# A nanobody against bacterial cysteine synthase

The target is bacterial cysteine synthase: MPSWVVMSAGTGGTSATIGRYIRCQGYDTQLMVVDPQNSVFLDYWQSRDAGLRSPVGSKIEGIGRPRVEPSFIPDVVDEMLRVPDAASVATAHWLETQLGRKVGASTGTNMWGALQLAVRMREAGKTGSIVTLLCDSGERYLDTYYNAGWVQANIGDIAPWKTQIAGMLK

The starting nanobody, numbered sequentially along its chain: QVQLAESGGGLVQPGGSLRLSCSASGGFDDIYVDGWYRQAPGKQRELVASIDELIRPYTNYADSVKGRFTISRDNVEKRVYLEMNNLKPEDTAVYYCNALTVSGAYWGQGTQVTVSS

Here is the predicted structure of the unmutated complex.
Amino acid sequence: MPSWVVMSAGTGGTSATIGRYIRCQGYDTQLMVVDPQNSVFLDYWQSRDAGLRSPVGSKIEGIGRPRVEPSFIPDVVDEMLRVPDAASVATAHWLETQLGRKVGASTGTNMWGALQLAVRMREAGKTGSIVTLLCDSGERYLDTYYNAGWVQANIGDIAPWKTQIAGMLK
Amino acid sequence: QVQLAESGGGLVQPGGSLRLSCSASGGFDDIYVDGWYRQAPGKQRELVASIDELIRPYTNYADSVKGRFTISRDNVEKRVYLEMNNLKPEDTAVYYCNALTVSGAYWGQGTQVTVSS
Repeated sequence: MPSWVVMSAGTGGTSATIGRYIRCQGYDTQLMVVDPQNSVFLDYWQSRDAGLRSPVGSKIEGIGRPRVEPSFIPDVVDEMLRVPDAASVATAHWLETQLGRKVGASTGTNMWGALQLAVRMREAGKTGSIVTLLCDSGERYLDTYYNAGWVQANIGDIAPWKTQIAGMLK
Repeated sequence: QVQLAESGGGLVQPGGSLRLSCSASGGFDDIYVDGWYRQAPGKQRELVASIDELIRPYTNYADSVKGRFTISRDNVEKRVYLEMNNLKPEDTAVYYCNALTVSGAYWGQGTQVTVSS
């Protein structure tokens, strides 16, 4: 069993299922759920306020919600991390250089969280494995996440985020 | 919205020292990463040093400055410092501070550092 599972949440159903399974089996595996900008899941996990709303939705397709979803179960989530949209897109671009194919921005969100955990474990001298999800093919996003003009206009400057990823891997 | 201001640049002889300071004001977002970049004439902007607050202070340095430069952060005063020692002519550049936040990447206006014999 891995030390960590890192994933994001759309409805929250998958994280609820995985988190319940880990606890039912008594595994030591920890569950991190990463949450994008304009999603209320992290805020709900912290406050337990089911009335939370965001005036806009997530720019990272398939994850995050502007309102609390009943399927999302905060009690089975060990840790959460807010991930800026620019970090998600930068990490998806980095993953392309590693995998040889494009991935969706939500995979970038997941992998940003996994990289943060990897740095934490390295600095603590701990060993173990981190499992995350490879979500969509990036071929659907040639005009958006993989289009420089669209990224600049809708996400912002991702270059310094790519620089941080390179630094983490040293 | 975060606003950044650099200070501490100037003219110094080779082997000398300078301390750059960056102050942050405004904005409601916490800063994830503070950085110092530099750009010499005709060259691309490059990372000099960064400090990450996500886990514990985690610093990263360009190979060309390791052992000579030190980045540090004062969280109470919201200031980031770059101590530059044993300066060389190739360190001549405009130095920019940078903050990475949830809402975006922010940059200062830059401060000139000139190392000349």

All structures and effects described here come from computation, not from experiment.

## D29S/I55L/V102L

The binder's Asp29 has no steady partner, Ile55 in CDR2 rests on target Gln116 and Arg120, and Val102 in CDR3 meets target Gln37. What does replacing all three do?

Predicted affinity is higher, and this mutant becomes the working design. Ser29 remains free and Leu55 keeps the same partners. Leu102 adds a backbone hydrogen bond to Gln37 and reaches target Arg82 and Pro84. Its greater length may help, though no mutation is tested alone.

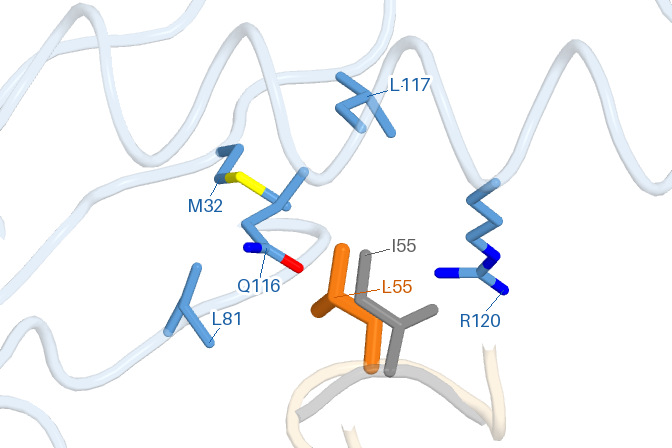
I55L by target Gln116, Leu117 and Arg120, with the old binder overlaid on the new pose (old side chain gray, new orange, target blue). Throughout, dashed lines are the polar contacts of just the one model drawn; a bond that most other predictions lack is treated as absent in the text.

## D52N/P57G

In CDR2, Asp52 hydrogen-bonds to target Gln116, while Pro57 makes no lasting contact. What follows from removing a charge and a rigid ring?

Predicted affinity is much higher, so both mutations join the working design. Asn52 only grazes target Gln116 and Met168, Gly57 touches nothing steadily, and binder Trp107 now meets target Pro160. These contacts hardly explain the gain; a more flexible loop may settle better.

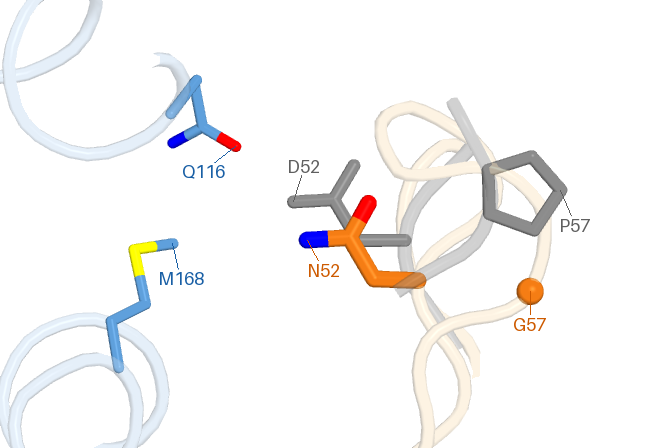
D52N/P57G with target Gln116 and Met168.

## Y58F/L100I

Binder Tyr58 now lies against target Val119 and Glu123 and hydrogen-bonds to Arg122. Leu100 in CDR3 sits against target Pro160, Trp161 and Gln164. Do close relatives serve as well?

The mutant's predicted affinity is far lower, and it cannot be placed reliably. Phenylalanine lacks the hydrogen-bonding hydroxyl and isoleucine branches nearer the backbone; either could be responsible.

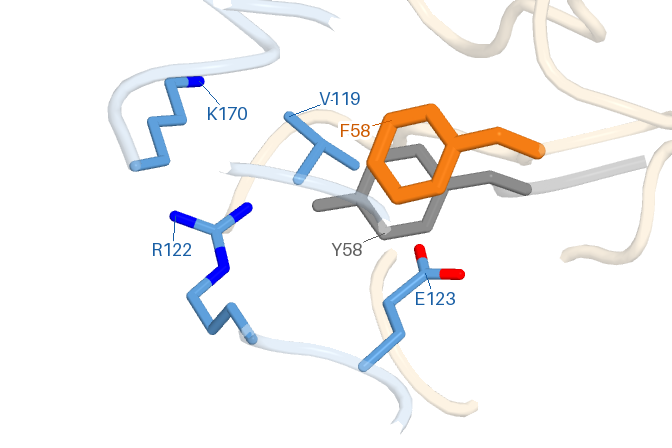
Y58F with target Val119, Arg122, Glu123 and Lys170.

## Y32W

Tyr32 in CDR1 leans on target Pro84. How does a larger ring fare?

Predicted affinity is lower. Trp32 touches target Arg82 as well as Pro84, so the contacts offer no clear explanation. The bulkier ring may fit less comfortably.

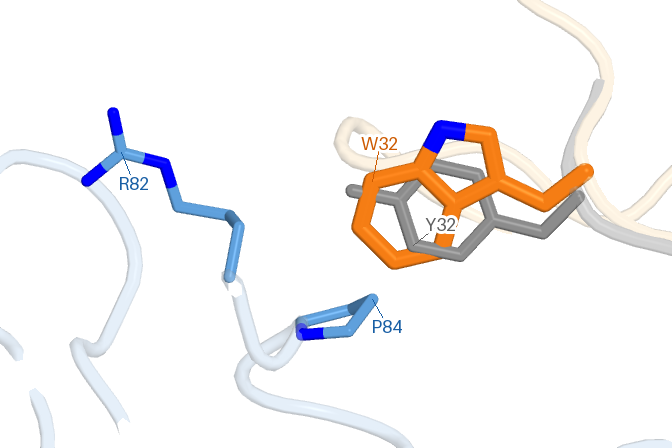
Y32W beside target Arg82 and Pro84.

## Y32T/L55H

With binder Tyr32 on target Pro84, and Leu55 now against target Gln116 and Val119, what do two polar replacements bring?

They bring much lower predicted affinity. His55 keeps both partners and hydrogen-bonds to Gln116, which binder Leu54 also touches, but Thr32 loses steady contact. The missing ring is a plausible cause, although histidine may share the blame.

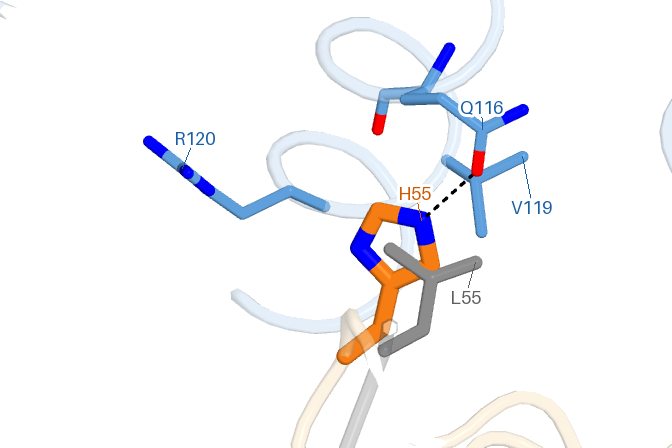
L55H among target Gln116, Val119 and Arg120.

## L100Q

Binder Leu100 contacts target Pro160, Trp161 and Gln164. Can a polar side chain of similar size take its place?

Predicted affinity is far lower, with no dependable binding geometry. The proline and tryptophan rings offer a nonpolar surface, where an amide would probably shed water without finding hydrogen bonds in return.

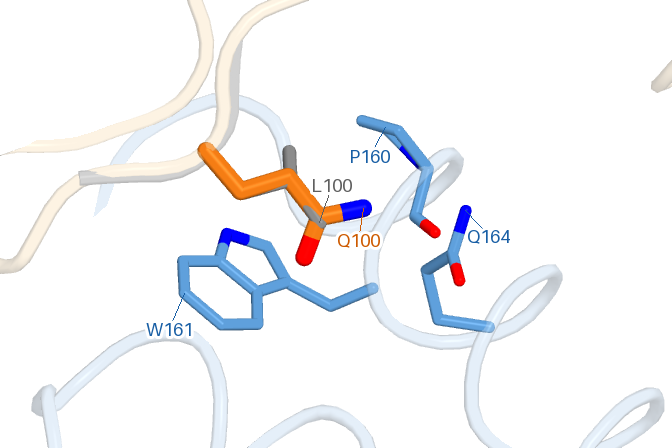
L100Q overlaid on the earlier design's pose, with target Pro160, Trp161 and Gln164.

## Y32W/V33M/L100G

Binder Tyr32 touches target Pro84, Val33 touches Gln164, and Leu100 spans Pro160, Trp161 and Gln164. What if CDR1 gains bulk while CDR3 gives some up?

The result is much lower predicted affinity and an uncertain placement. Glycine presumably leaves the nonpolar patch uncovered, but Y32W is already unfavorable alone, and the effect of Met33 cannot be separated.

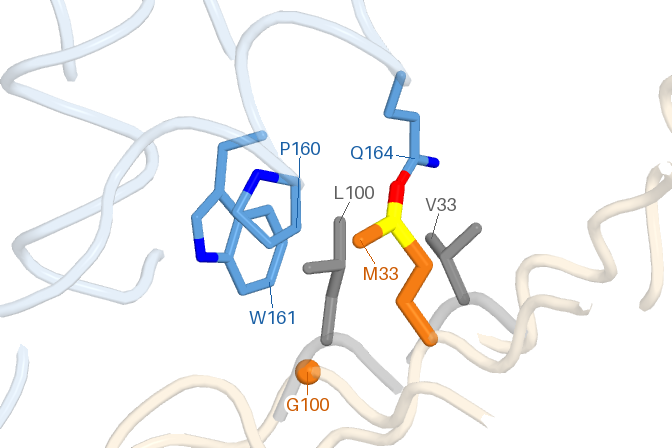
V33M/L100G with target Pro160, Trp161 and Gln164.

## Y32K/N98E

Binder Tyr32 rests on target Pro84, and Asn98 in CDR3 just brushes target Pro160. How are charges received here?

Predicted affinity is again far lower, and no reliable complex emerges. Lysine could be repelled by nearby target Arg82, while glutamate may be costly to bury near a proline.

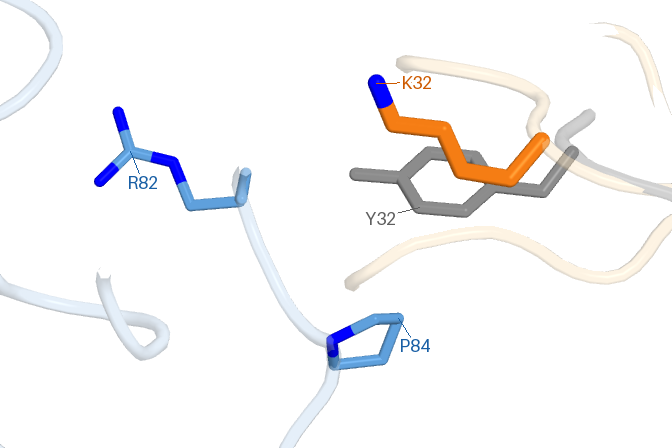
Y32K near target Arg82 and Pro84.

## L102F

Binder Leu102 lies against target Gln37, Arg82 and Pro84, with its backbone hydrogen-bonded to Gln37. What does an aromatic ring do there?

This single mutation leaves predicted affinity much lower. Phe102 retains the hydrogen bond and the contacts with Arg82 and Pro84, but no longer nestles against Gln37. Shape probably matters, with a flat ring fitting less well than leucine's branched tip.

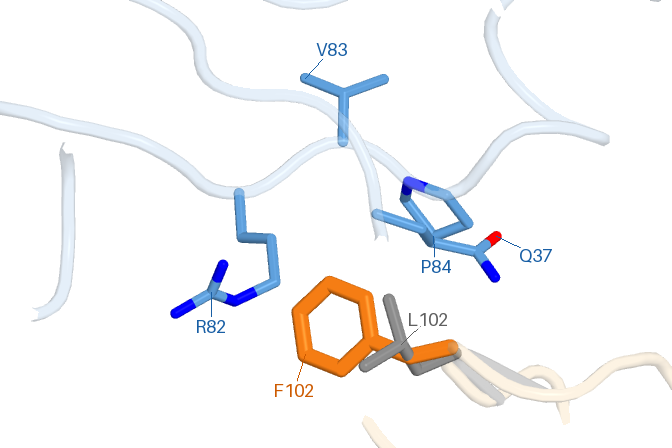
L102F with target Gln37, Arg82, Val83 and Pro84.

## L54I

Leu54 in CDR2 contacts Leu81 on a target strand. Does moving its branch point matter?

Predicted affinity is higher, and Ile54 enters the working design. It only skims target Leu81 and Gln116, but binder Tyr32 now reaches target Trp161. The benefit may be indirect, through a small shift in how the loops sit.

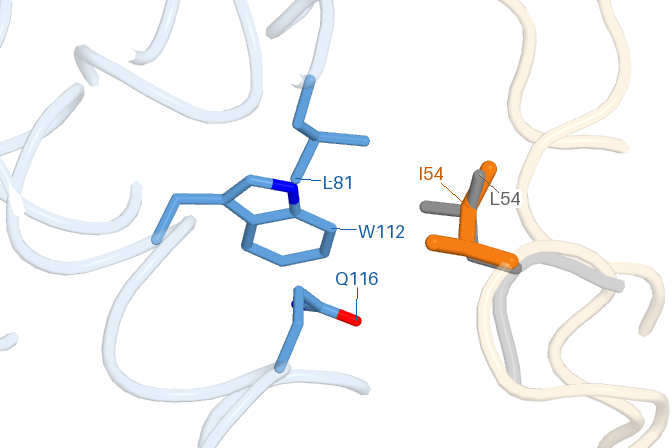
L54I near target Leu81, Trp112 and Gln116.

## Y58K/L102S

Binder Tyr58 engages target Val119, Arg122 and Glu123, while Leu102 covers target Gln37, Arg82 and Pro84. What happens with lysine and serine in their places?

For this mutant, predicted affinity is far lower. Lys58 still touches Glu123 but brings positive charge close to Arg122, and Ser102 scarcely reaches its neighbors. Repulsion and lost packing may both contribute.

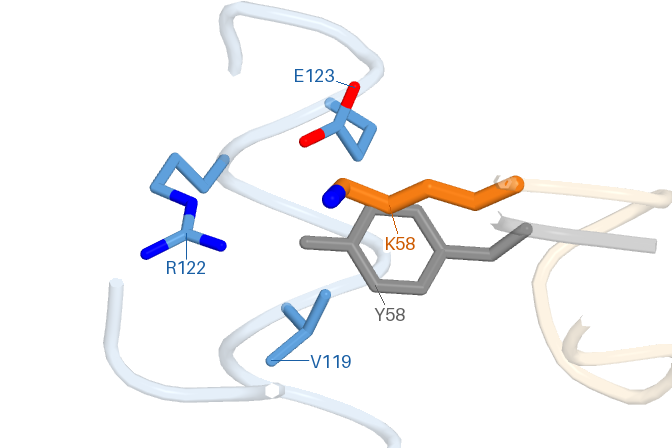
Y58K with target Val119, Arg122 and Glu123.

## N52L/Y58N

In the working design, Asn52 hydrogen-bonds to target Gln116, and Tyr58 bonds to target Arg122 while touching Val119 and Glu123. How do leucine and asparagine compare?

Much lower predicted affinity follows. Leu52 rests on target Met168 and cannot form the side-chain hydrogen bond, while Asn58 keeps only Glu123. Both positions lose a polar link, so either may account for the drop.

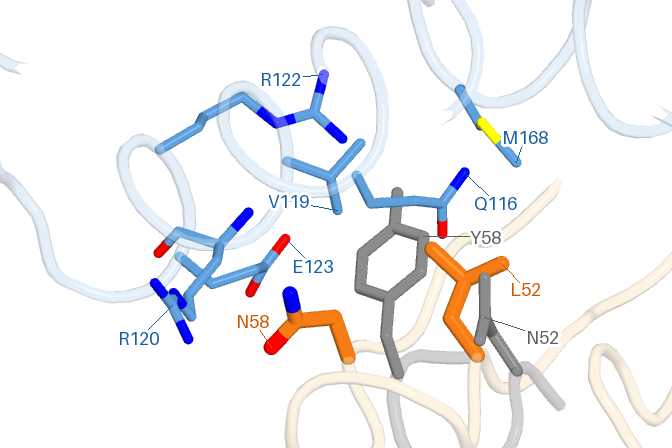
N52L/Y58N with target Gln116, Val119, Arg120, Arg122, Glu123 and Met168.

## L100V/L102K

Binder Leu100 faces target Pro160, Trp161 and Gln164, and Leu102 faces Gln37, Arg82 and Pro84. What if one is shortened and the other charged?

Predicted affinity is far lower, and the binder's position is unresolved. Valine may fall short of its patch, and lysine would put a like charge near Arg82.

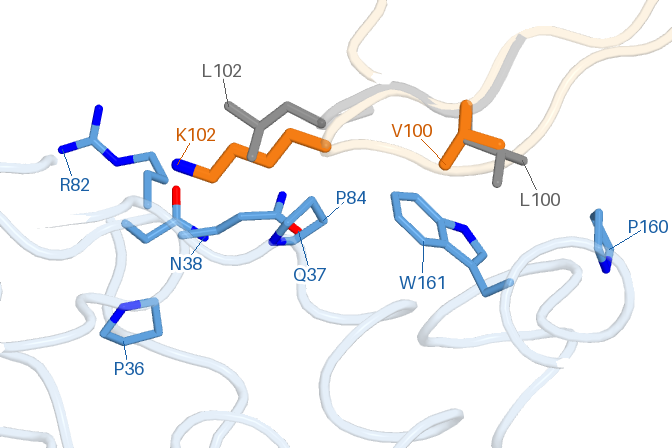
L100V/L102K overlaid on the earlier design's pose, with target Gln37, Arg82, Pro84, Pro160 and Trp161.

## Y32E

Binder Tyr32 now hydrogen-bonds to the backbone of target Arg82 and lies against Arg82, Pro84 and Trp161. What does a negative charge do beside that arginine?

It gives lower predicted affinity. Glu32 forms no salt bridge and only brushes Pro84, though binder Ala105 picks up Trp161. Charge apparently cannot replace the ring's fit.

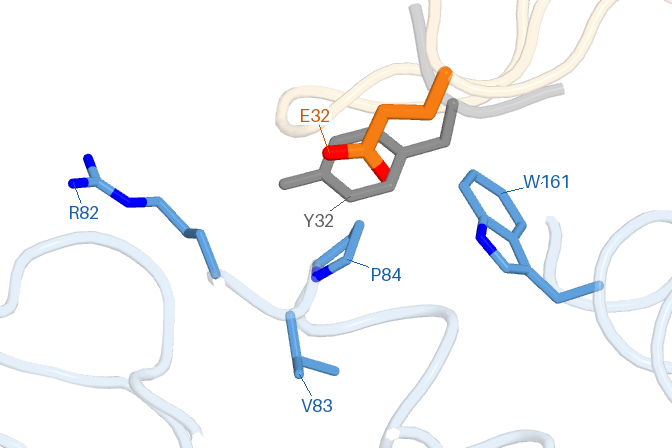
Y32E with target Arg82, Val83, Pro84 and Trp161.

## Y58Q/L100A

Binder Tyr58 holds target Val119, Arg122 and Glu123, and Leu100 meets Pro160, Trp161 and Gln164. How do smaller side chains perform?

Predicted affinity is much lower, without a trustworthy arrangement of the two proteins. Both mutations remove nonpolar surface, which probably loosens the fit.

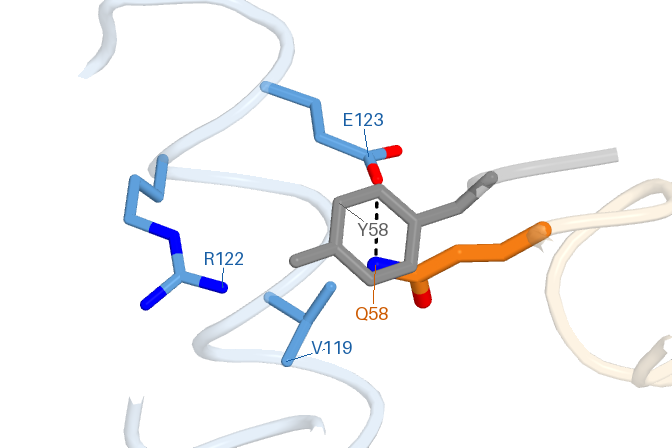
Y58Q with target Val119, Arg122 and Glu123.

## The final design

The best design overall carries D29S/D52N/L54I/I55L/P57G/V102L. Its interface is modelled with confidence, and its predicted affinity is far higher than the starting nanobody's.

Its sequence is: QVQLAESGGGLVQPGGSLRLSCSASGGFSDIYVDGWYRQAPGKQRELVASINEILRGYTNYADSVKGRFTISRDNVEKRVYLEMNNLKPEDTAVYYCNALTLSGAYWGQGTQVTVSS

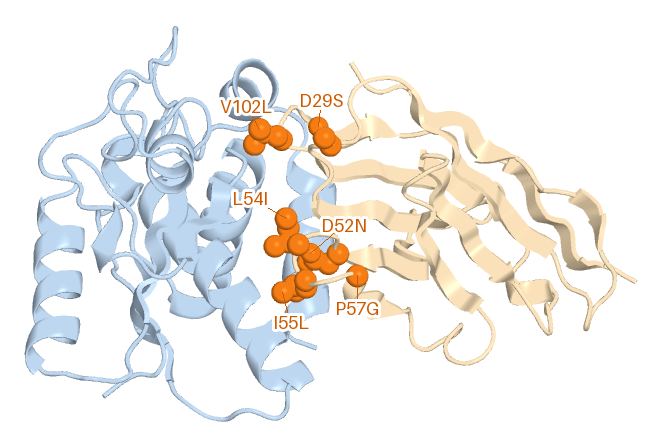
The final complex, with the target pale blue, the binder pale orange and side chains that differ from the start as orange spheres.

## What this target wants

The predictions favor leucines at two CDR3 positions: Leu100 against target Pro160, Trp161 and Gln164, and Leu102 against target Gln37, Arg82 and Pro84. Glutamine at 100 and phenylalanine at 102 are each strongly disfavored alone.

They also favor two binder tyrosines, each pairing a ring with a hydrogen bond. Tyr32 serves target Arg82, Pro84 and Trp161, and outperforms both tryptophan and glutamate. Tyr58 serves target Val119, Arg122 and Glu123, though its replacements are only tested alongside other mutations.

Elsewhere in CDR2, the preferred combination is a neutral hydrogen-bonding Asn52 and a nonpolar Leu55 at target Gln116, with Ile54 and flexible Gly57. Supporting contacts come from binder Val33 and Ser50 at target Gln164, Leu47 at Thr163, Asn60 and Tyr61 at Lys170, and Trp107 at Pro160.

The predictions argue against shrinking the key leucines and tyrosines, adding bulk at binder positions 32 or 102, and, more tentatively, placing positive charge near target Arg82 or Arg122.